Researcher: The target is a STAS domain-containing protein from Succinimonas, possibly just one domain of it. The site is a largely helical surface with some adjoining loop, and the binder is an antibody Fv.

The target sequence is: MDITITENDTHTLMAVSGRIDAITSPDLDAKFNEYHENARKKAAKLPVVLDLSQAEYISSAGLRSVLKMAKTCNAEKNRLLICGIQPLVYEVFRISGFVSILTIVNTREDALAML

The starting design is: VH: EVQLVQSGAEVKKPGASVKVSCKASGYNITDYGLYWVRQAPGQGLEWIGEIQAEYGITNFNEKFKSRATLTVDTSTSTAYLELSSLRSEDTAVYYCARPSFDDYWGQGTLVTVSS VL: DIQMTQSPSSLSASVGDRVTITCKASQNINQVLAWFQQKPGKAPKGLIYSASRLASGVPSRFSGSGSGTDFTLTISSLQPEDFATYYCQQYYGGTVTFGQGTKVEIK

The two are predicted to dock like this:
Amino acid sequence: MDITITENDTHTLMAVSGRIDAITSPDLDAKFNEYHENARKKAAKLPVVLDLSQAEYISSAGLRSVLKMAKTCNAEKNRLLICGIQPLVYEVFRISGFVSILTIVNTREDALAML
Amino acid sequence: EVQLVQSGAEVKKPGASVKVSCKASGYNITDYGLYWVRQAPGQGLEWIGEIQAEYGITNFNEKFKSRATLTVDTSTSTAYLELSSLRSEDTAVYYCARPSFDDYWGQGTLVTVSS
Amino acid sequence: DIQMTQSPSSLSASVGDRVTITCKASQNINQVLAWFQQKPGKAPKGLIYSASRLASGVPSRFSGSGSGTDFTLTISSLQPEDFATYYCQQYYGGTVTFGQGTKVEIK
């Protein structure tokens, strides 16, 4: 699993590739927490775009990491937008009943248009 | 084996409320979303809403939002649909369903609303 | 709100016929579409999810295709047990809408 974070003047882009499972989700948690703490210290509250277009698999542990990110953003009144979810990964979000509590859009372009 | 078993048929007067139960077995009810769908006699399927039991989060068809309540008792693995201010057009078979790759439906509950 | 329109509303066919049912979404829903079969007095049964993926235990004569707004369910060789009503369902973005249904009857 690879995670890249790109900051600009309108948003923070987190791009994730590979598998988000019980082995890799702690790395996702750690990377987001590090970013989040640094953003808080700088008083920089930019929307976060989580791009899952290269994430080919998500487990229940991975899904819980995404939910934790969403909860953290919501608690600070910061937006989290999730985009590019592959069809089978989308089904994991759907069968778990969490689609309605996340802001999920089709493409990165669609996410950026909502900023 | 996954099973959804619903409560028995109900006869109600206009203005009353009805509470339909859906007992889940063979899986942990908190791991999945649960749909409620109804079908009036001779009519198509109509989605009422969904509940995610772990978080108690609901999402409704706007048509039902003011009259429908979805709950889950996790200790008994039982979901409930309560529909208030009943009208004759609420006469239908009410289904609970767990969306998944291996889709599961309750047997249905006939609710008849007549004076 | 996402509206789903099925065509035709009913059709008559013989055993062995190829049957095609279409479903049109009022907006782009990617592949976030399911197909259901329902026989009288029974709960619906899932056939297809993600527009084209067969649910477990569904015969290979059923297939789904499409993306965006236009979707198709095909039964390659109709069997006696396939006479039923078929529904499409969108589940995009946390709301759910069914098409009005297509009744497949014996000719």

How do the two meet?

Modeller: Every structure and binding effect here is a computed prediction, however plausible, and none is a measurement. Binder residues carry HC or LC for the heavy or light chain, and the rest belong to the target. Numbering is sequential along each chain.

The HC covers a hydrophobic stretch that includes Ile95, Phe98 and Ile101, and forms a salt bridge with Arg64. The LC lies against Leu88, Tyr90, Glu91 and Arg94 and reaches Asn106. Each trial is built on and compared with the baseline, the best design so far.

Researcher: The first trial is HC P99E/LC R53Y. HC Pro99, in CDR-H3, only grazes Arg94 and Ile95, while LC Arg53, in CDR-L2, rests on Leu88. What happens?

Modeller: The pair is predicted to be tolerated, with no real change, so the baseline stays. HC Glu99 forms a salt bridge with Arg94 and packs against Ile95, and LC Tyr53 keeps the Leu88 contact. Nearby, the HC Ser100 backbone bonds to Arg94 and LC Gln31 meets Pro87, but HC Tyr55 leaves Leu67. The added contacts bring no net benefit, and the two substitutions could be offsetting each other.

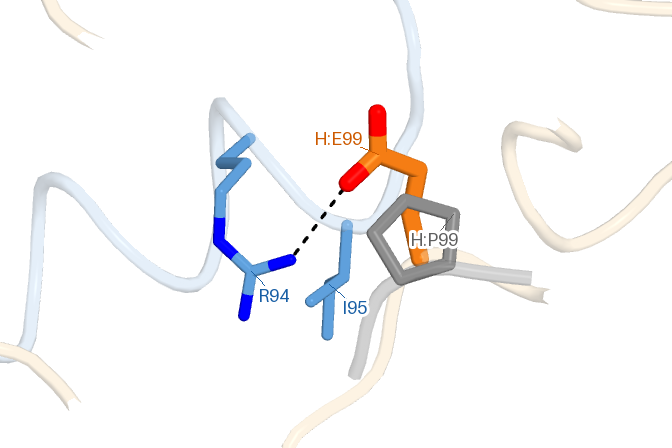
HC P99E beside target Arg94 and Ile95, with the old side chain in gray, the new one in orange and target residues in blue. The close-ups each come from a single predicted structure, whose polar contacts are dashed; the discussion ignores those that don't recur across predictions.

Researcher: What about LC V32A? That CDR-L1 valine packs against Tyr90.

Modeller: It gives a predicted gain and becomes the baseline. LC Ala32 hardly reaches Tyr90, but LC Gln31 now contacts Pro87 and the HC Ser100 backbone hydrogen-bonds to Arg94. LC Ser50 trades its hydrogen bond with Glu91 for packing. A smaller side chain may let the surrounding loops settle more comfortably on the target.

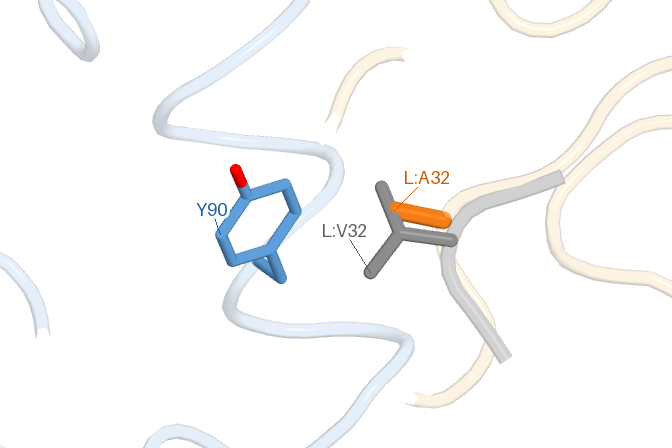
LC V32A next to target Tyr90.

Researcher: Next is HC Q52M/LC Y49V. HC Gln52, in CDR-H2, hydrogen-bonds to the Ser96 backbone and lies against Gly97 and Phe98. LC Tyr49 is a framework residue touching Glu91.

Modeller: This design is expected to be a much weaker binder and is set aside. It has no reliable placement on the target, so its contacts can't be read. Methionine lacks glutamine's polar amide, and valine is much shorter than tyrosine, but either substitution or both could be responsible.

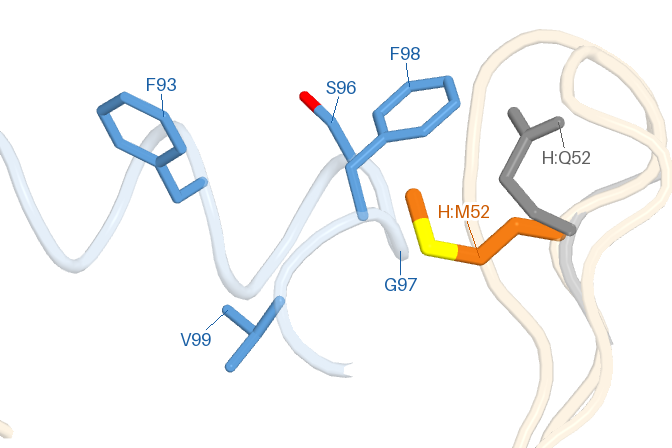
HC Q52M overlaid on the baseline pose, near target Ser96, Gly97 and Phe98.

Researcher: And LC Y49L alone, replacing that same ring against Glu91?

Modeller: The prediction is essentially unchanged, and the baseline keeps its tyrosine. LC Leu49 merely brushes Arg94. LC Tyr92 gains a hydrogen bond to Asn106, while HC Gln52 and HC Ser100 lose theirs to Ser96 and Arg94, and HC Phe101 slips off Ile95. An aromatic ring seems dispensable at this framework position.

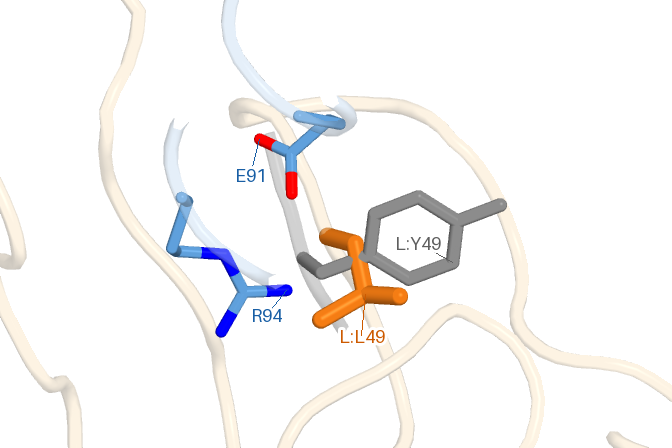
LC Y49L with target Glu91 and Arg94.

Researcher: How does LC R53Y fare by itself, where the arginine lies on Leu88?

Modeller: It is predicted to be advantageous and is carried forward. LC Tyr53 packs on the same leucine, and an aromatic face plausibly suits that nonpolar side chain better than a flexible, charged arginine. The gain comes even though HC Gln52 loses its hydrogen bond to Ser96. In hindsight, HC P99E may have masked this benefit in the first trial, although the baseline differs too.

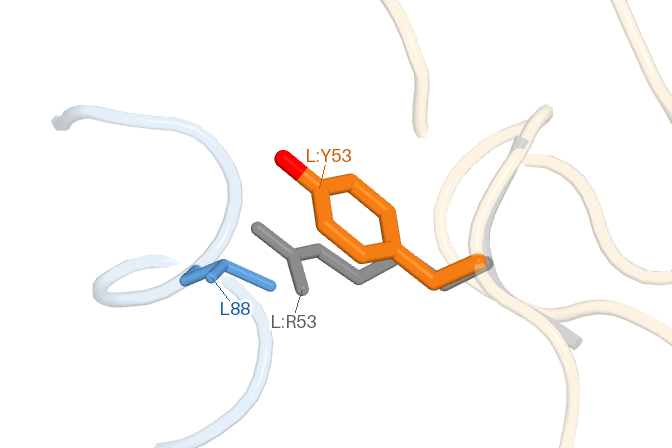
LC R53Y against target Leu88.

Researcher: Now HC P99D/HC D102T, both in CDR-H3. The proline skims Arg94 and Ile95, and the aspartate has no lasting contact with the target.

Modeller: That brings a large predicted loss, and neither is kept. HC Asp99 makes a salt bridge with Arg94 and packs on Ile95, while HC Thr102 stays clear of the target, so the contacts don't explain the result. The original residues may help shape the loop. As with glutamate at HC position 99, a new salt bridge is no guarantee of a predicted gain.

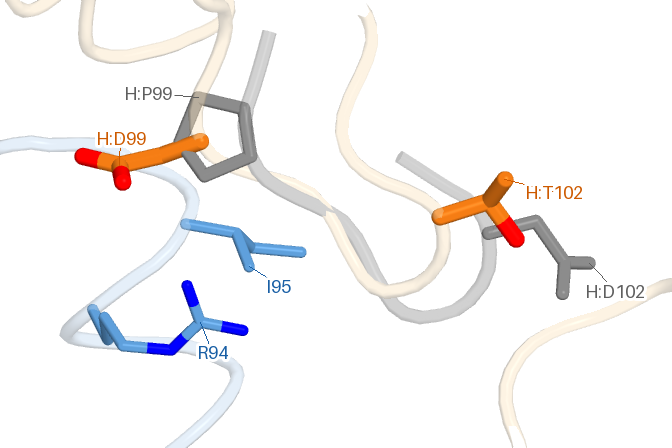
HC P99D/HC D102T, with target Arg94 and Ile95.

Researcher: What of HC Y32R/HC S100F? HC Tyr32, in CDR-H1, sits against Ile95, and HC Ser100 lightly touches Arg94 and Ile95.

Modeller: The combination is predicted to be very damaging, so the baseline stands. HC Arg32 still contacts Ile95, and HC Phe100 packs against Arg94. A positive charge beside a hydrophobic residue and near Arg94 could be unfavorable, or the bulky ring could crowd CDR-H3. This trial can't separate the two.

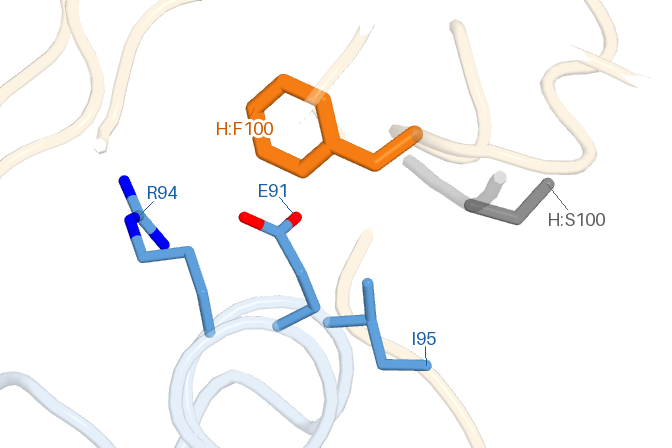
HC S100F beside target Glu91, Arg94 and Ile95.

Researcher: HC G33A/LC G93Y replaces two glycines. HC Gly33 forms backbone-to-backbone hydrogen bonds with Ile95 and Ser96, and the backbone of LC Gly93, in CDR-L3, bonds to Tyr90.

Modeller: The result is expected to be a stronger binder, and both substitutions enter the baseline. HC Ala33 keeps the bond to Ile95, though not the one to Ser96. LC Tyr93 retains its backbone bond, packs against Tyr90, Ile104 and Val105, and hydrogen-bonds to Asn106. Tyrosine suits such a patch, offering a ring for nonpolar surfaces and a hydroxyl for polar partners. That makes it a tempting explanation, but neither substitution is tested alone.

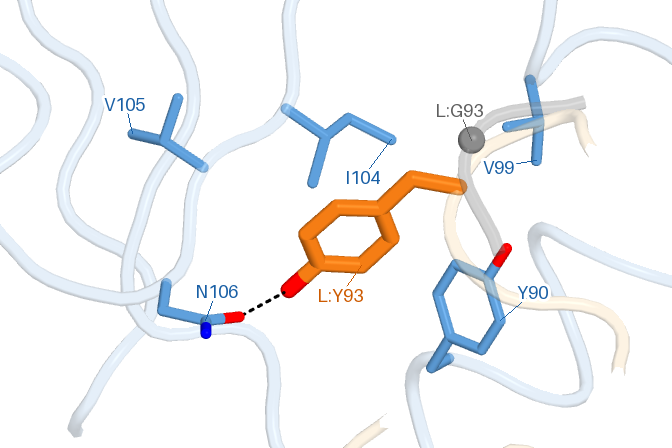
LC G93Y among target Tyr90, Ile104, Val105 and Asn106.

Researcher: What does HC Y55M do? The CDR-H2 tyrosine contacts Leu67 and Phe98.

Modeller: It is predicted to be tolerated, without enough benefit to be adopted. HC Met55 stays on Phe98 but gives up Leu67. A flexible hydrophobic side chain apparently covers this spot about as well as a ring.

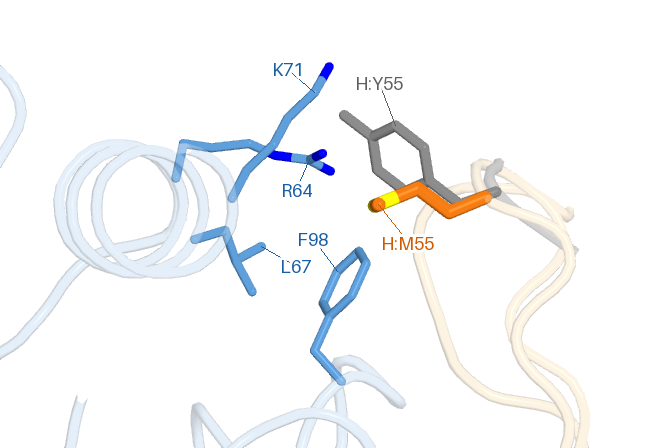
HC Y55M near target Leu67 and Phe98.

Researcher: Then comes HC Q52D/HC P99G. In this baseline, HC Gln52 packs against Gly97 and Phe98, and HC Pro99 still grazes Arg94 and Ile95.

Modeller: The predicted loss is large, and the pair is dropped. No convincing arrangement of the complex emerges. Aspartate would put a charge beside Phe98, and glycine could loosen CDR-H3. Both trials that replace HC Gln52 end this way, which suggests it matters, although each includes a second substitution.

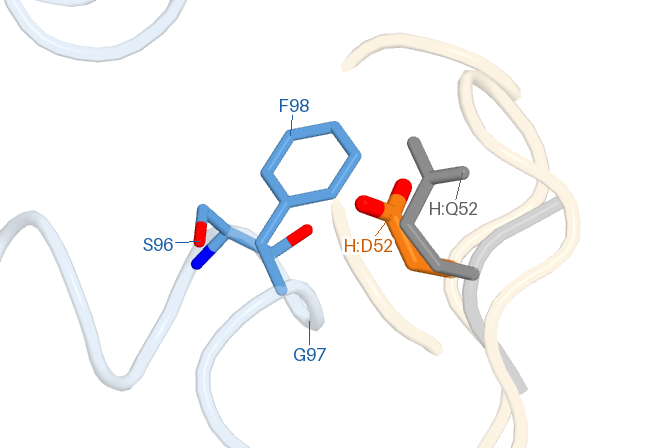
HC Q52D overlaid on the baseline pose, beside target Ser96, Gly97 and Phe98.

Researcher: And LC G94M? This CDR-L3 glycine makes only glancing contact with Tyr90 and Val99.

Modeller: A weaker binder is expected, so the glycine stays. LC Met94 reaches the target's Ser100, but its neighbor LC Tyr93 loses its packing on Tyr90 and Val105 and its hydrogen bond to Asn106. The glycine probably provides the room or backbone flexibility that lets the tyrosine sit well.

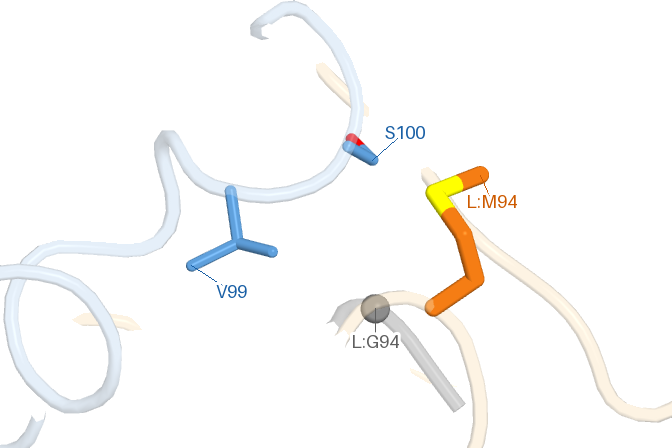
LC G94M next to target Val99 and Ser100.

Researcher: How about HC Y32N/LC Y49F, where the tyrosines lie against Ile95 and Glu91 respectively?

Modeller: There is no clear predicted gain or loss, and the baseline is unchanged. HC Asn32 only skims Ile95 and Ser96, while LC Phe49 maintains the packing on Glu91. Neither the HC ring nor the LC hydroxyl appears essential, at least in this combination.

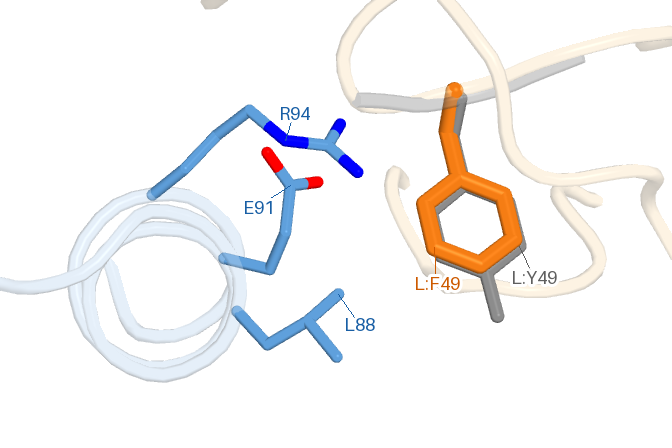
LC Y49F with target Leu88, Glu91 and Arg94.

Researcher: Consider HC N59V/LC Y91Q. HC Asn59, in CDR-H2, contacts the target's Ser100. LC Tyr91, in CDR-L3, packs against Tyr90, Glu91 and Arg94, hydrogen-bonds to Glu91, and bonds to Tyr90 through its backbone.

Modeller: Together they are predicted to be severely damaging, and neither is retained. HC Val59 scarcely reaches Ser100. LC Gln91 keeps the backbone bond and both packs against and hydrogen-bonds to Arg94, but loses the other Tyr90 and Glu91 contacts. LC Tyr93 also loses its bond to Asn106. New contacts elsewhere, including LC Ala32 on Tyr90 and a hydrogen bond from LC Ser50 to Glu91, don't compensate. Removing a ring that spans so much of the helix is a likely cause, though the HC substitution may contribute.

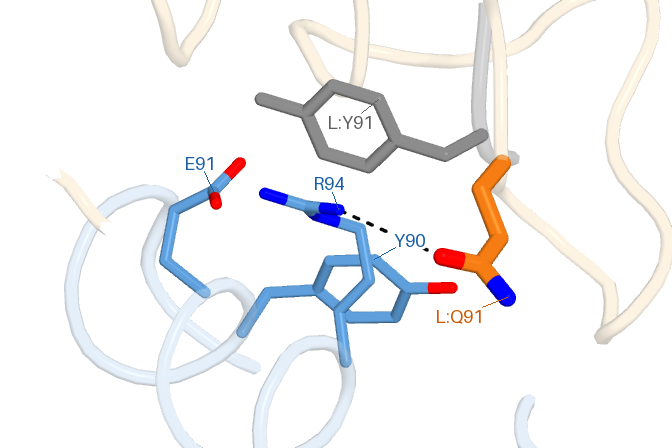
LC Y91Q beside target Tyr90, Glu91 and Arg94.

Researcher: HC E54D shortens the CDR-H2 residue that forms the salt bridge with Arg64. What follows?

Modeller: Predicted binding stays about level, so the baseline keeps glutamate. HC Asp54 makes the same salt bridge, suggesting that either acidic side chain can reach the flexible arginine.

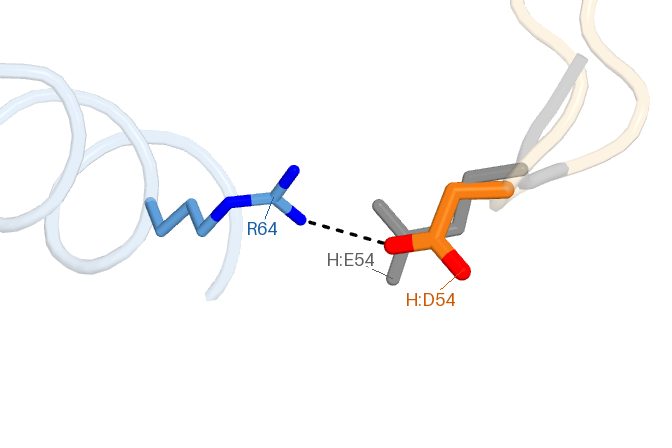
HC E54D facing target Arg64.

Researcher: What about HC F101I? That CDR-H3 phenylalanine currently packs on Glu91.

Modeller: It is predicted to be tolerated but offers no advance and isn't adopted. HC Ile101 has no persistent target contact, so the ring's packing seems to contribute little.

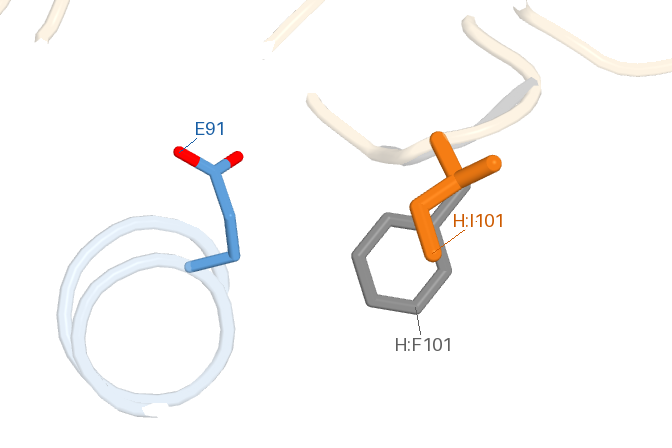
HC F101I near target Glu91.

Researcher: And HC S100N/HC F101Q, replacing the serine that brushes Arg94 and Ile95 along with that same phenylalanine on Glu91?

Modeller: This design is expected to bind about as well as the baseline, which remains in place. HC Asn100 just touches Arg94, and HC Gln101 makes no stable contact. These positions apparently accept modest polar side chains, and the phenylalanine again looks dispensable.

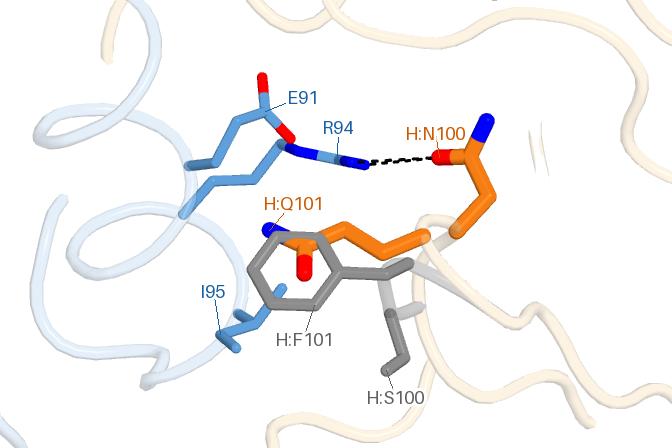
HC S100N/HC F101Q with target Glu91, Arg94 and Ile95.

Researcher: Which design comes out best overall?

Modeller: The one carrying HC G33A/LC V32A/LC R53Y/LC G93Y. It shows a large predicted gain over the start, and its interface is modelled with confidence.

Its sequence is: VH: EVQLVQSGAEVKKPGASVKVSCKASGYNITDYALYWVRQAPGQGLEWIGEIQAEYGITNFNEKFKSRATLTVDTSTSTAYLELSSLRSEDTAVYYCARPSFDDYWGQGTLVTVSS VL: DIQMTQSPSSLSASVGDRVTITCKASQNINQALAWFQQKPGKAPKGLIYSASYLASGVPSRFSGSGSGTDFTLTISSLQPEDFATYYCQQYYYGTVTFGQGTKVEIK

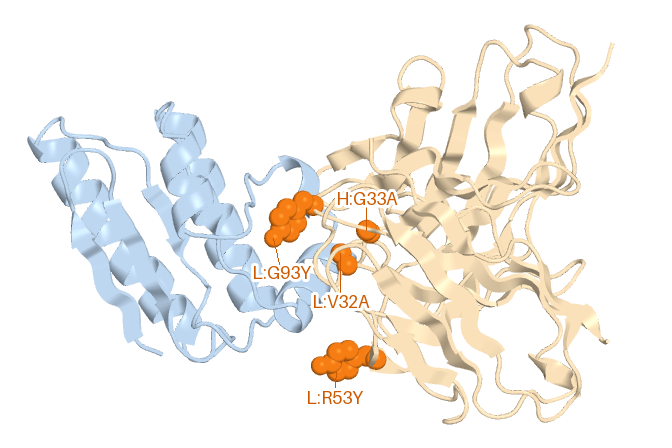
The whole final complex, with the target in pale blue, the binder in pale orange and side chains that differ from the start as orange spheres.

Researcher: So what does this target want from a binder?

Modeller: The predictions favor LC tyrosines on the surface from Leu88 to Asn106: LC Tyr53 on Leu88, LC Tyr91 across Tyr90, Glu91 and Arg94, and LC Tyr93 reaching Ile104, Val105 and Asn106. The evidence for the latter two comes largely from paired substitutions. Small residues are favored alongside them, with alanine at LC position 32 and glycine at LC position 94.

On the HC, the favored design has a small residue at position 33 whose backbone bonds to Ile95, and glutamine at 52 against Gly97 and Phe98. Either acid at HC position 54 serves Arg64, and tyrosine or methionine at HC position 55 covers Phe98. HC position 101 is permissive, and LC position 49 accepts leucine or phenylalanine.

The predictions argue against methionine at LC position 94. With less certainty, since the substitutions come in pairs, they also discourage replacing HC Gln52, HC Pro99 or LC Tyr91, or combining arginine at HC position 32 with a bulky ring at HC position 100. Designs that add a salt bridge to Arg94 show no predicted gain, so a well-fitting side chain looks more valuable here than an extra charge pair.